# Shaping a minibinder against the UPF0125 protein Lsai_1036

The binder covers a surface of strands and loops on Lsai_1036, a UPF0125 protein from Legionellaceae. Valines form a hydrophobic patch, bordered by charged and aromatic side chains, and a long loop offers a leucine and exposed backbone groups. The binder is a 64-residue protein of four helices.

Target sequence, which may be one domain of the protein: MIKVEVVYVPVTKAVVHRALDLKPGATVSDALHASEIYEIHPETRGYSVGIFSKQVSLAHVLKEGDRIEIYRPLILDPKESRRKKANVLSEKNKI

Starting binder: SPRQERVLRIARRYVKPEEVRAFERALASGKMSAETLINILLAQPGLPEDVKADLRAQRARLQQ

Predicted structure:
């Protein structure tokens, strides 16, 4: 058995954290189904998932200790994000 | 924890308040780690590269 986790932070409800024991060779899809996350939070069917901040496919084979993170798209502050992006472009243009 | 607070300060600058409140509640419950919050932020498009570098540095300190 391998030990893995599933974590999801909804906007208005309690965080979901599930520790799972799965067979070796289990995929991200297997973990998501075992966690019941799609039933508890149906909106997660449309979200990307990742491990260590990197998006992975549902077919990705899990390893011992993997934490599957469900990435809800965040609304970033457009003013602060736009200002930082413009500064980076300006610096590149001066080369 | 000090690291949780630093990551929350970064989130407050770039993420709308309702999202930050969700992260604060998740951290306070003990069911989400600072590492998971860092990974959620790093996964977002549009975050400046200097901010991503800071987040990666904070994450690396968690592995020590």

All structures and outcomes here are computed, not measured, with each effect judged by comparing predicted interfaces. Every round makes one mutation in the incumbent, the best design so far.

## Round 1: T36I

Binder T36, in helix 3, rests against target V7 and hydrogen-bonds to target R67. With isoleucine in its place, computed binding goes up, and T36I is carried forward.

I36 gives up the hydrogen bond and packs against both target residues. Isoleucine keeps threonine's β-branched shape but has no hydroxyl, so the added nonpolar surface probably suits the valine and the arginine's aliphatic stem. Elsewhere, the backbone hydrogen bonds of binder Y14 and K16 slide from their original partners, target D77 and I75, to L76 and L74.

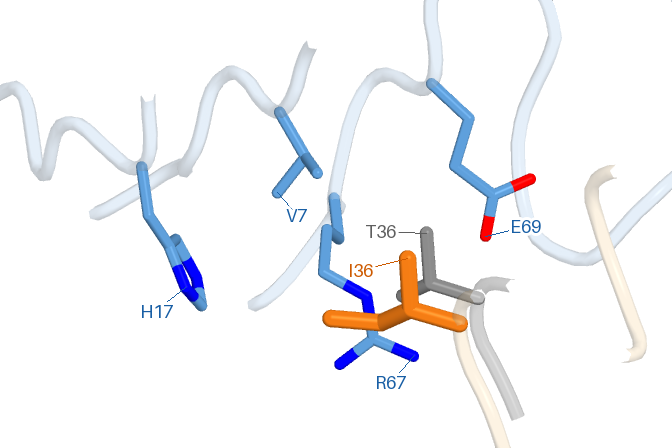
T36I is shown with the old side chain in gray, the new one in orange, and target V7, H17, R67 and E69 in blue. Here and below, any dashes link polar atoms that lie close in one sampled model; the discussion ignores those that don't recur across predictions.

## Round 2: K16Q

Binder K16, in the loop after helix 1, lies against target L74 and pairs with its backbone. Changing it to glutamine is predicted to weaken binding, so the incumbent stays.

Q16 makes the same kinds of contact with target I75 instead, while binder Q44 loses touch with I75. Backbone pairing needs no particular side chain, so the cost may come from losing the positive charge or disturbing the loop.

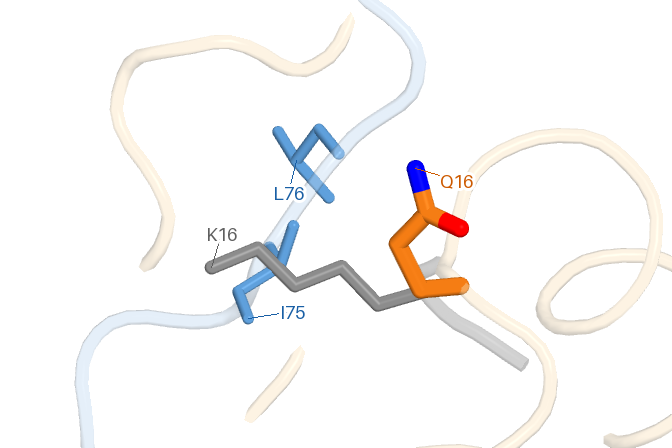
K16Q appears beside target I75 and L76, with the old binder laid onto the new pose.

## Round 3: R25W

In helix 2, binder R25 donates a hydrogen bond to the backbone of target V11. Tryptophan here is expected to reduce affinity sharply and is not kept.

W25 leans on target K13, and the hydrogen bond is gone. A rigid indole probably cannot reach the backbone as the long, flexible arginine does.

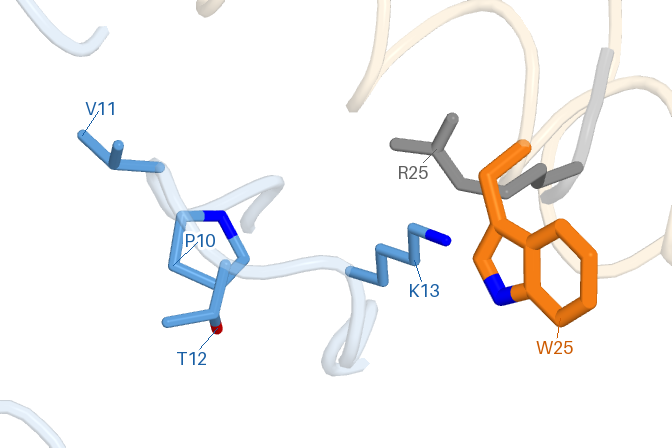
R25W is drawn with target P10, V11, T12 and K13.

## Round 4: E19D

This mutation shortens binder E19, a helix 2 residue that forms a salt bridge with target R72 and packs against both R72 and L74. Computed binding goes down, and glutamate remains.

D19 retains the salt bridge and the contact with target L74 but no longer packs along R72, and binder K16 loses its hold on L74. Charge alone seems insufficient, since glutamate's extra methylene supplies reach and packing surface.

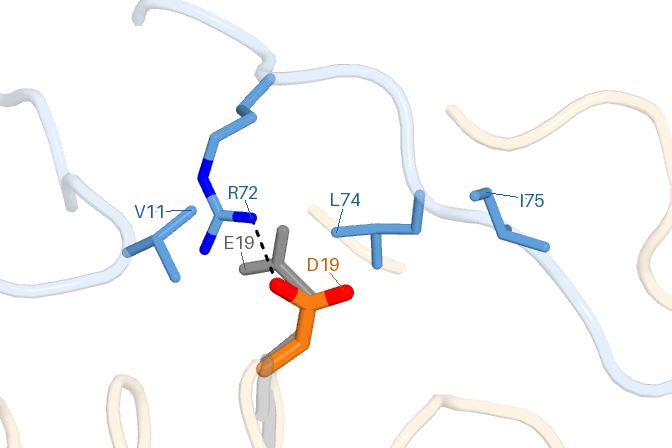
E19D is shown near target V11, R72, L74 and I75, with the old binder superimposed on the new pose.

## Round 5: R59G

Binder R59 reaches from helix 4 to hydrogen-bond with target S53. Replacing it with glycine is predicted to destabilize the complex greatly, and the incumbent stands.

G59 has no lasting contact with the target. The missing hydrogen bond is a likely cause, and glycine's flexible backbone may also loosen the helix.

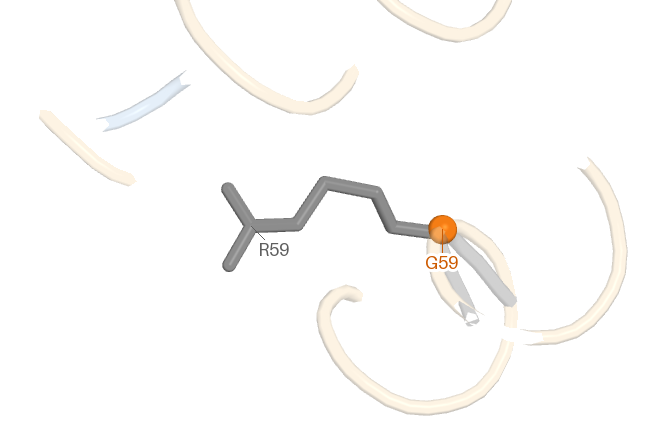
R59G is seen in close-up, with the old binder laid onto the new pose.

## Round 6: A43I

The methyl group of binder A43, in helix 3, sits against target Y71. When isoleucine takes its place, computed binding goes down steeply, so alanine is retained.

I43 still touches target Y71, but the binder shifts its position, and its Y14 and K16 lose their backbone pairing with the target. The space beside the ring probably fits only a small side chain.

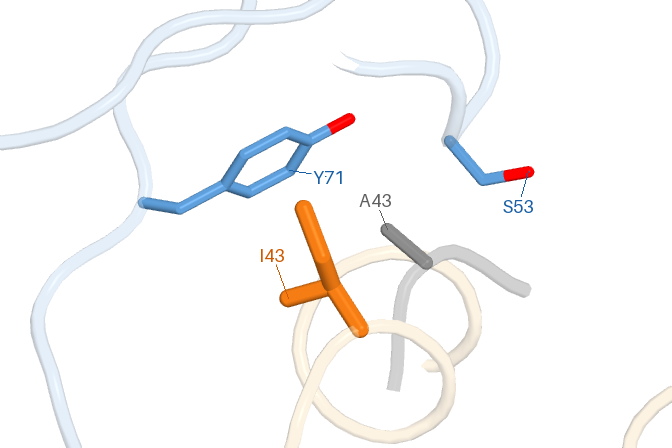
A43I is pictured with target S53 and Y71.

## Round 7: K16L

Leucine now replaces binder K16, the loop residue that touches target L74 and bonds to its backbone. The mutation is predicted to weaken binding markedly and is discarded.

Like glutamine, L16 pairs with target I75, and binder Q44 again loses its contact there. Additional packing, of binder A26 on target V9 and binder L47 on target L76, does not compensate. Both results suggest a preference for a charged, water-friendly side chain, though the contacts do not show why leucine costs more.

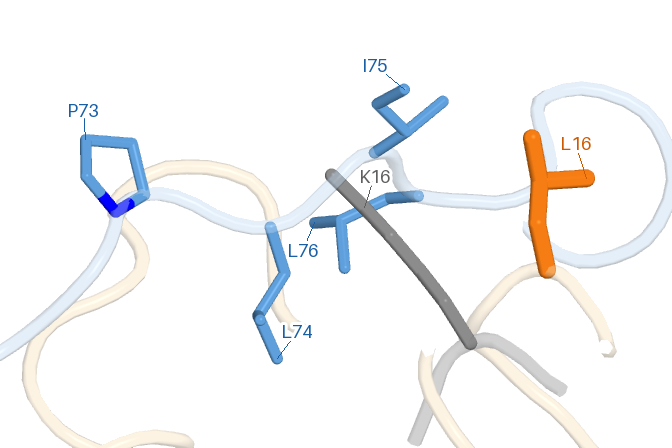
K16L is displayed alongside target P73, L74, I75 and L76.

## Round 8: A22I

Binder A22, in helix 2, contacts target V11. Enlarging it to isoleucine leaves computed binding essentially unchanged, and the incumbent keeps its place.

I22 meets the same valine and finds no new partner, which may be why the extra carbons bring no benefit. Binder Y14 and K16 return to their original backbone partners, so that switch alone seems to matter little.

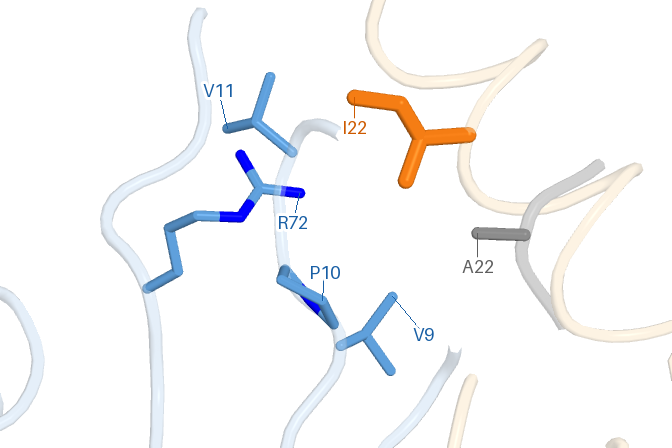
A22I is drawn next to target V9, P10, V11 and R72.

## Round 9: K31Q

Between helices 2 and 3, binder K31 lies across target V15, and its backbone hydrogen-bonds to target H17. Glutamine at this position is expected to reduce affinity substantially, so lysine stays.

Q31 still touches target V15 and now bonds to that residue's backbone, but the bond to H17 disappears. The exchange may anchor the loop less well, and the lost charge could also contribute.

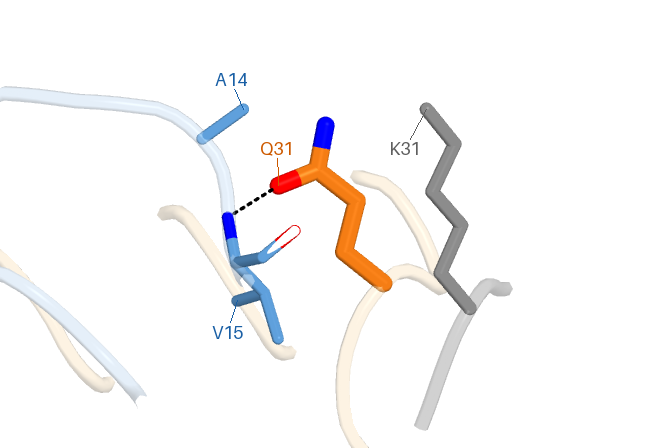
K31Q is shown with target A14 and V15.

## Round 10: N39W

Binder N39, in helix 3, nestles among target F52, S53 and E69 and hydrogen-bonds to E69. A tryptophan here is predicted to destabilize the complex severely and is dropped.

W39 keeps target F52 and S53 as neighbors, and its backbone bonds to S53, but it loses E69 altogether. The site appears to favor a compact polar group that can satisfy the carboxylate.

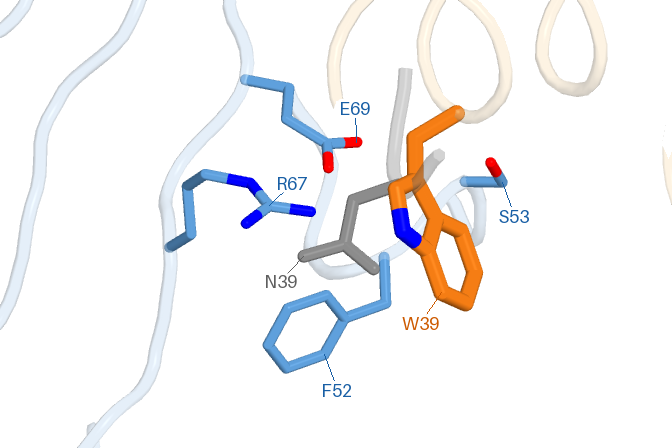
N39W appears among target F52, S53, R67 and E69.

## Round 11: A22L

Binder A22, the helix 2 neighbor of target V11, next becomes leucine. Computed binding goes down by a wide margin, and the incumbent is unchanged.

L22 still contacts the valine, but the binder settles into a different pose. Size alone cannot explain this, because isoleucine is equally large and is tolerated. Leucine branches one carbon farther out, which may put its bulk where the target loop leaves no room.

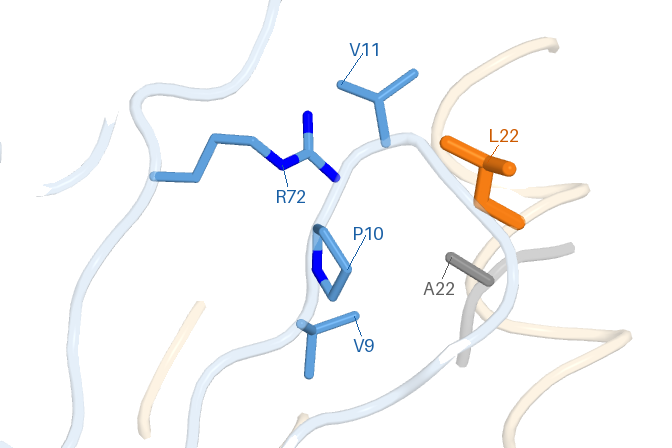
A22L is pictured beside target V9, P10, V11 and R72.

## Round 12: E19R

This mutation reverses the charge of binder E19, which forms a salt bridge with target R72 and also touches L74. It is predicted to weaken binding greatly and is not adopted.

R19 packs against target V11, R72 and L74, but it places a positive charge next to R72. Repulsion in place of attraction probably outweighs the added packing, consistent with the milder loss for aspartate, which preserves the bridge.

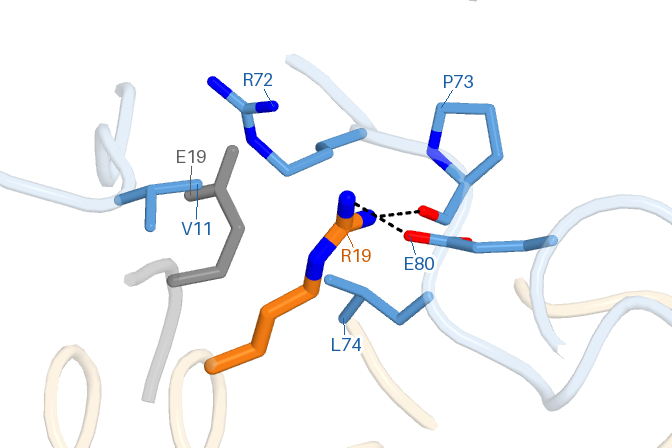
E19R is shown with target V11, R72, P73, L74 and E80.

## Round 13: I40Y

In helix 3, binder I40 packs against target Y71. Substituting tyrosine is expected to reduce affinity considerably, so isoleucine remains.

Y40 touches target V9, I70, Y71 and L74 and hydrogen-bonds to the backbones of V9 and I70. These richer contacts do not explain the result. The ring may crowd the interface, as binder K31 loses its bond to target H17 and binder K16 its packing on target L74.

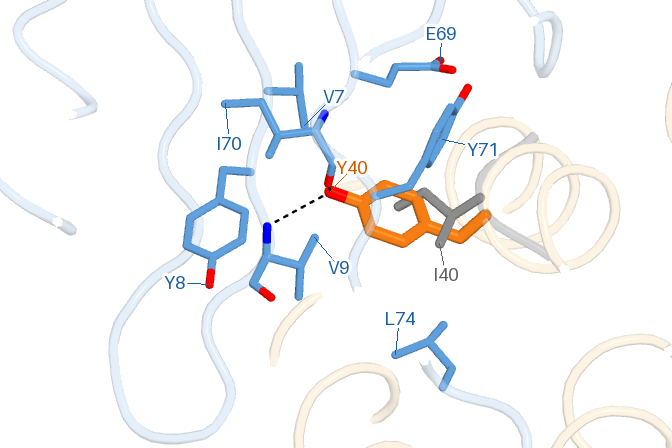
I40Y is drawn among target residues including V9, I70, Y71 and L74.

## Round 14: A22E

Glutamate replaces binder A22, whose methyl group faces target V11. The complex is predicted to be strongly destabilized, and alanine is kept.

E22 reaches target T12 as well as V11, and the pose moves, as it does with leucine. Both side chains carry their bulk farther from the helix than isoleucine does, and a charge beside a valine may add a desolvation cost.

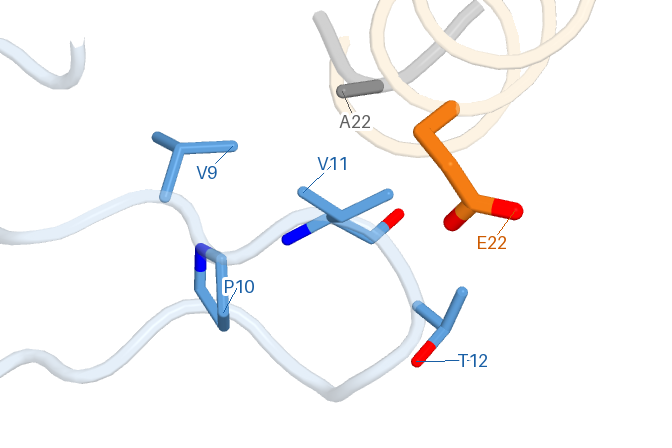
A22E is displayed near target V9, P10, V11 and T12.

## Round 15: M32W

Binder M32, in the loop before helix 3, rests on target V9. With tryptophan there, computed binding goes down sharply, and the incumbent holds.

W32 spreads over target V7, V9 and V15, so the contacts offer no clear cause. Flexible methionine may simply conform to the valine patch better than a flat ring can.

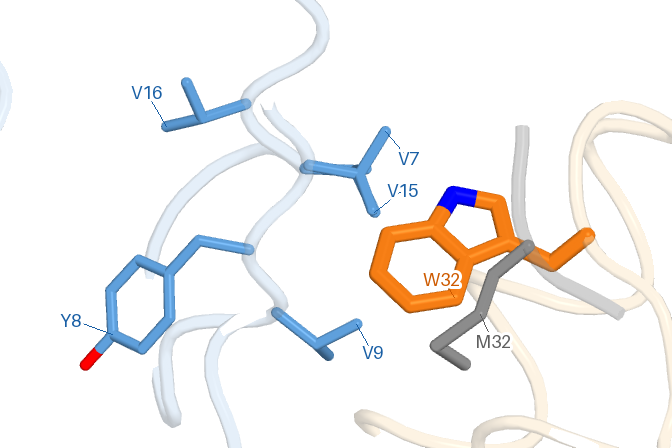
M32W is shown with target V7, Y8, V9, V15 and V16, the old binder overlaid on the new pose.

## Round 16: V15L

The binder's own V15, in the loop after helix 1, touches target L74. Lengthening it to leucine is expected to enhance affinity, and this design becomes the incumbent, carrying T36I/V15L.

L15 has the same partner, and its longer reach plausibly gives a snugger hydrophobic fit. Binder Y14 and K16 pair again with target D77 and I75, but that arrangement also accompanies neutral and unfavorable mutations, so it is unlikely to explain the gain.

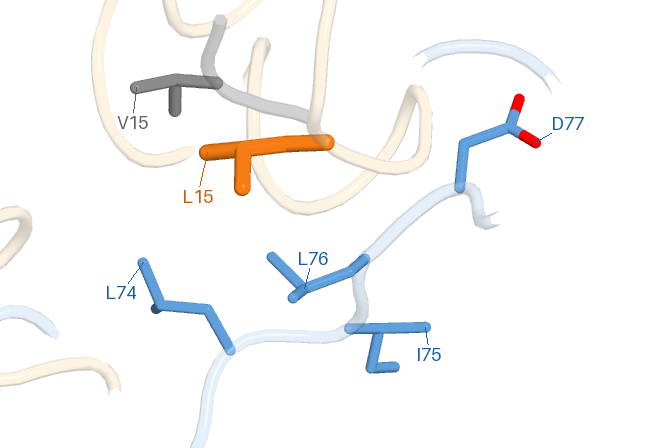
Binder V15L appears alongside target L74, I75, L76 and D77.

## Round 17: R25S

In the new incumbent, binder R25 hydrogen-bonds to the backbone of target V11 and lies against T12. Serine is predicted to weaken binding substantially, so arginine is retained.

S25 makes no persistent contact with the target, and binder K16 and E19 lose their hydrogen bonds to the backbone of target I75. Together with R25W, this suggests that the position needs a donor that is both long and flexible.

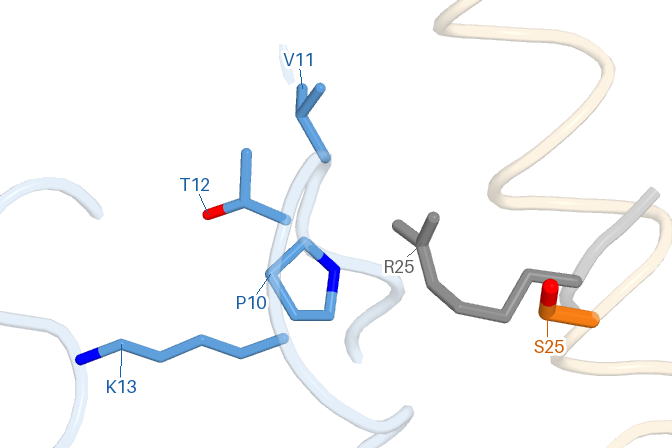
R25S is pictured with target P10, V11, T12 and K13.

## The resulting design

The best design is T36I/V15L. Its computed binding is far above that of the starting binder, and its interface is predicted with confidence.

Final binder: SPRQERVLRIARRYLKPEEVRAFERALASGKMSAEILINILLAQPGLPEDVKADLRAQRARLQQ

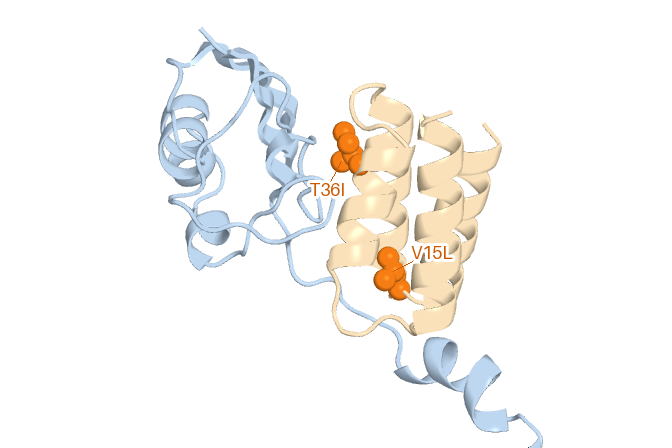
The whole final complex shows the target in pale blue and the binder in pale orange, with binder L15 and I36 as orange spheres.

## What this target wants from a binder

The predictions favor modestly larger aliphatic side chains at two existing contacts: isoleucine at binder position 36, against target V7 and R67, and leucine at position 15, against target L74.

Around these, they favor keeping the binder's polar anchors. E19 offers a long acidic side chain to target R72, R25 reaches the backbone of target V11, N39 supplies a compact amide to target E69, and R59 bonds to target S53. Lysine is preferred to the alternatives tried at binder positions 16 and 31, where the loops bond to the target through their backbones.

The changes to avoid, according to the predictions, are shortening those anchors, placing a positive charge beside target R72, and introducing large aromatic rings at binder positions 25, 32, 39 or 40. Methionine at 32 and isoleucine at 40 fare better than rings that touch more of the target. Binder position 43 is best left as alanine, and position 22 accepts alanine or isoleucine, whereas leucine or glutamate displaces the modelled pose.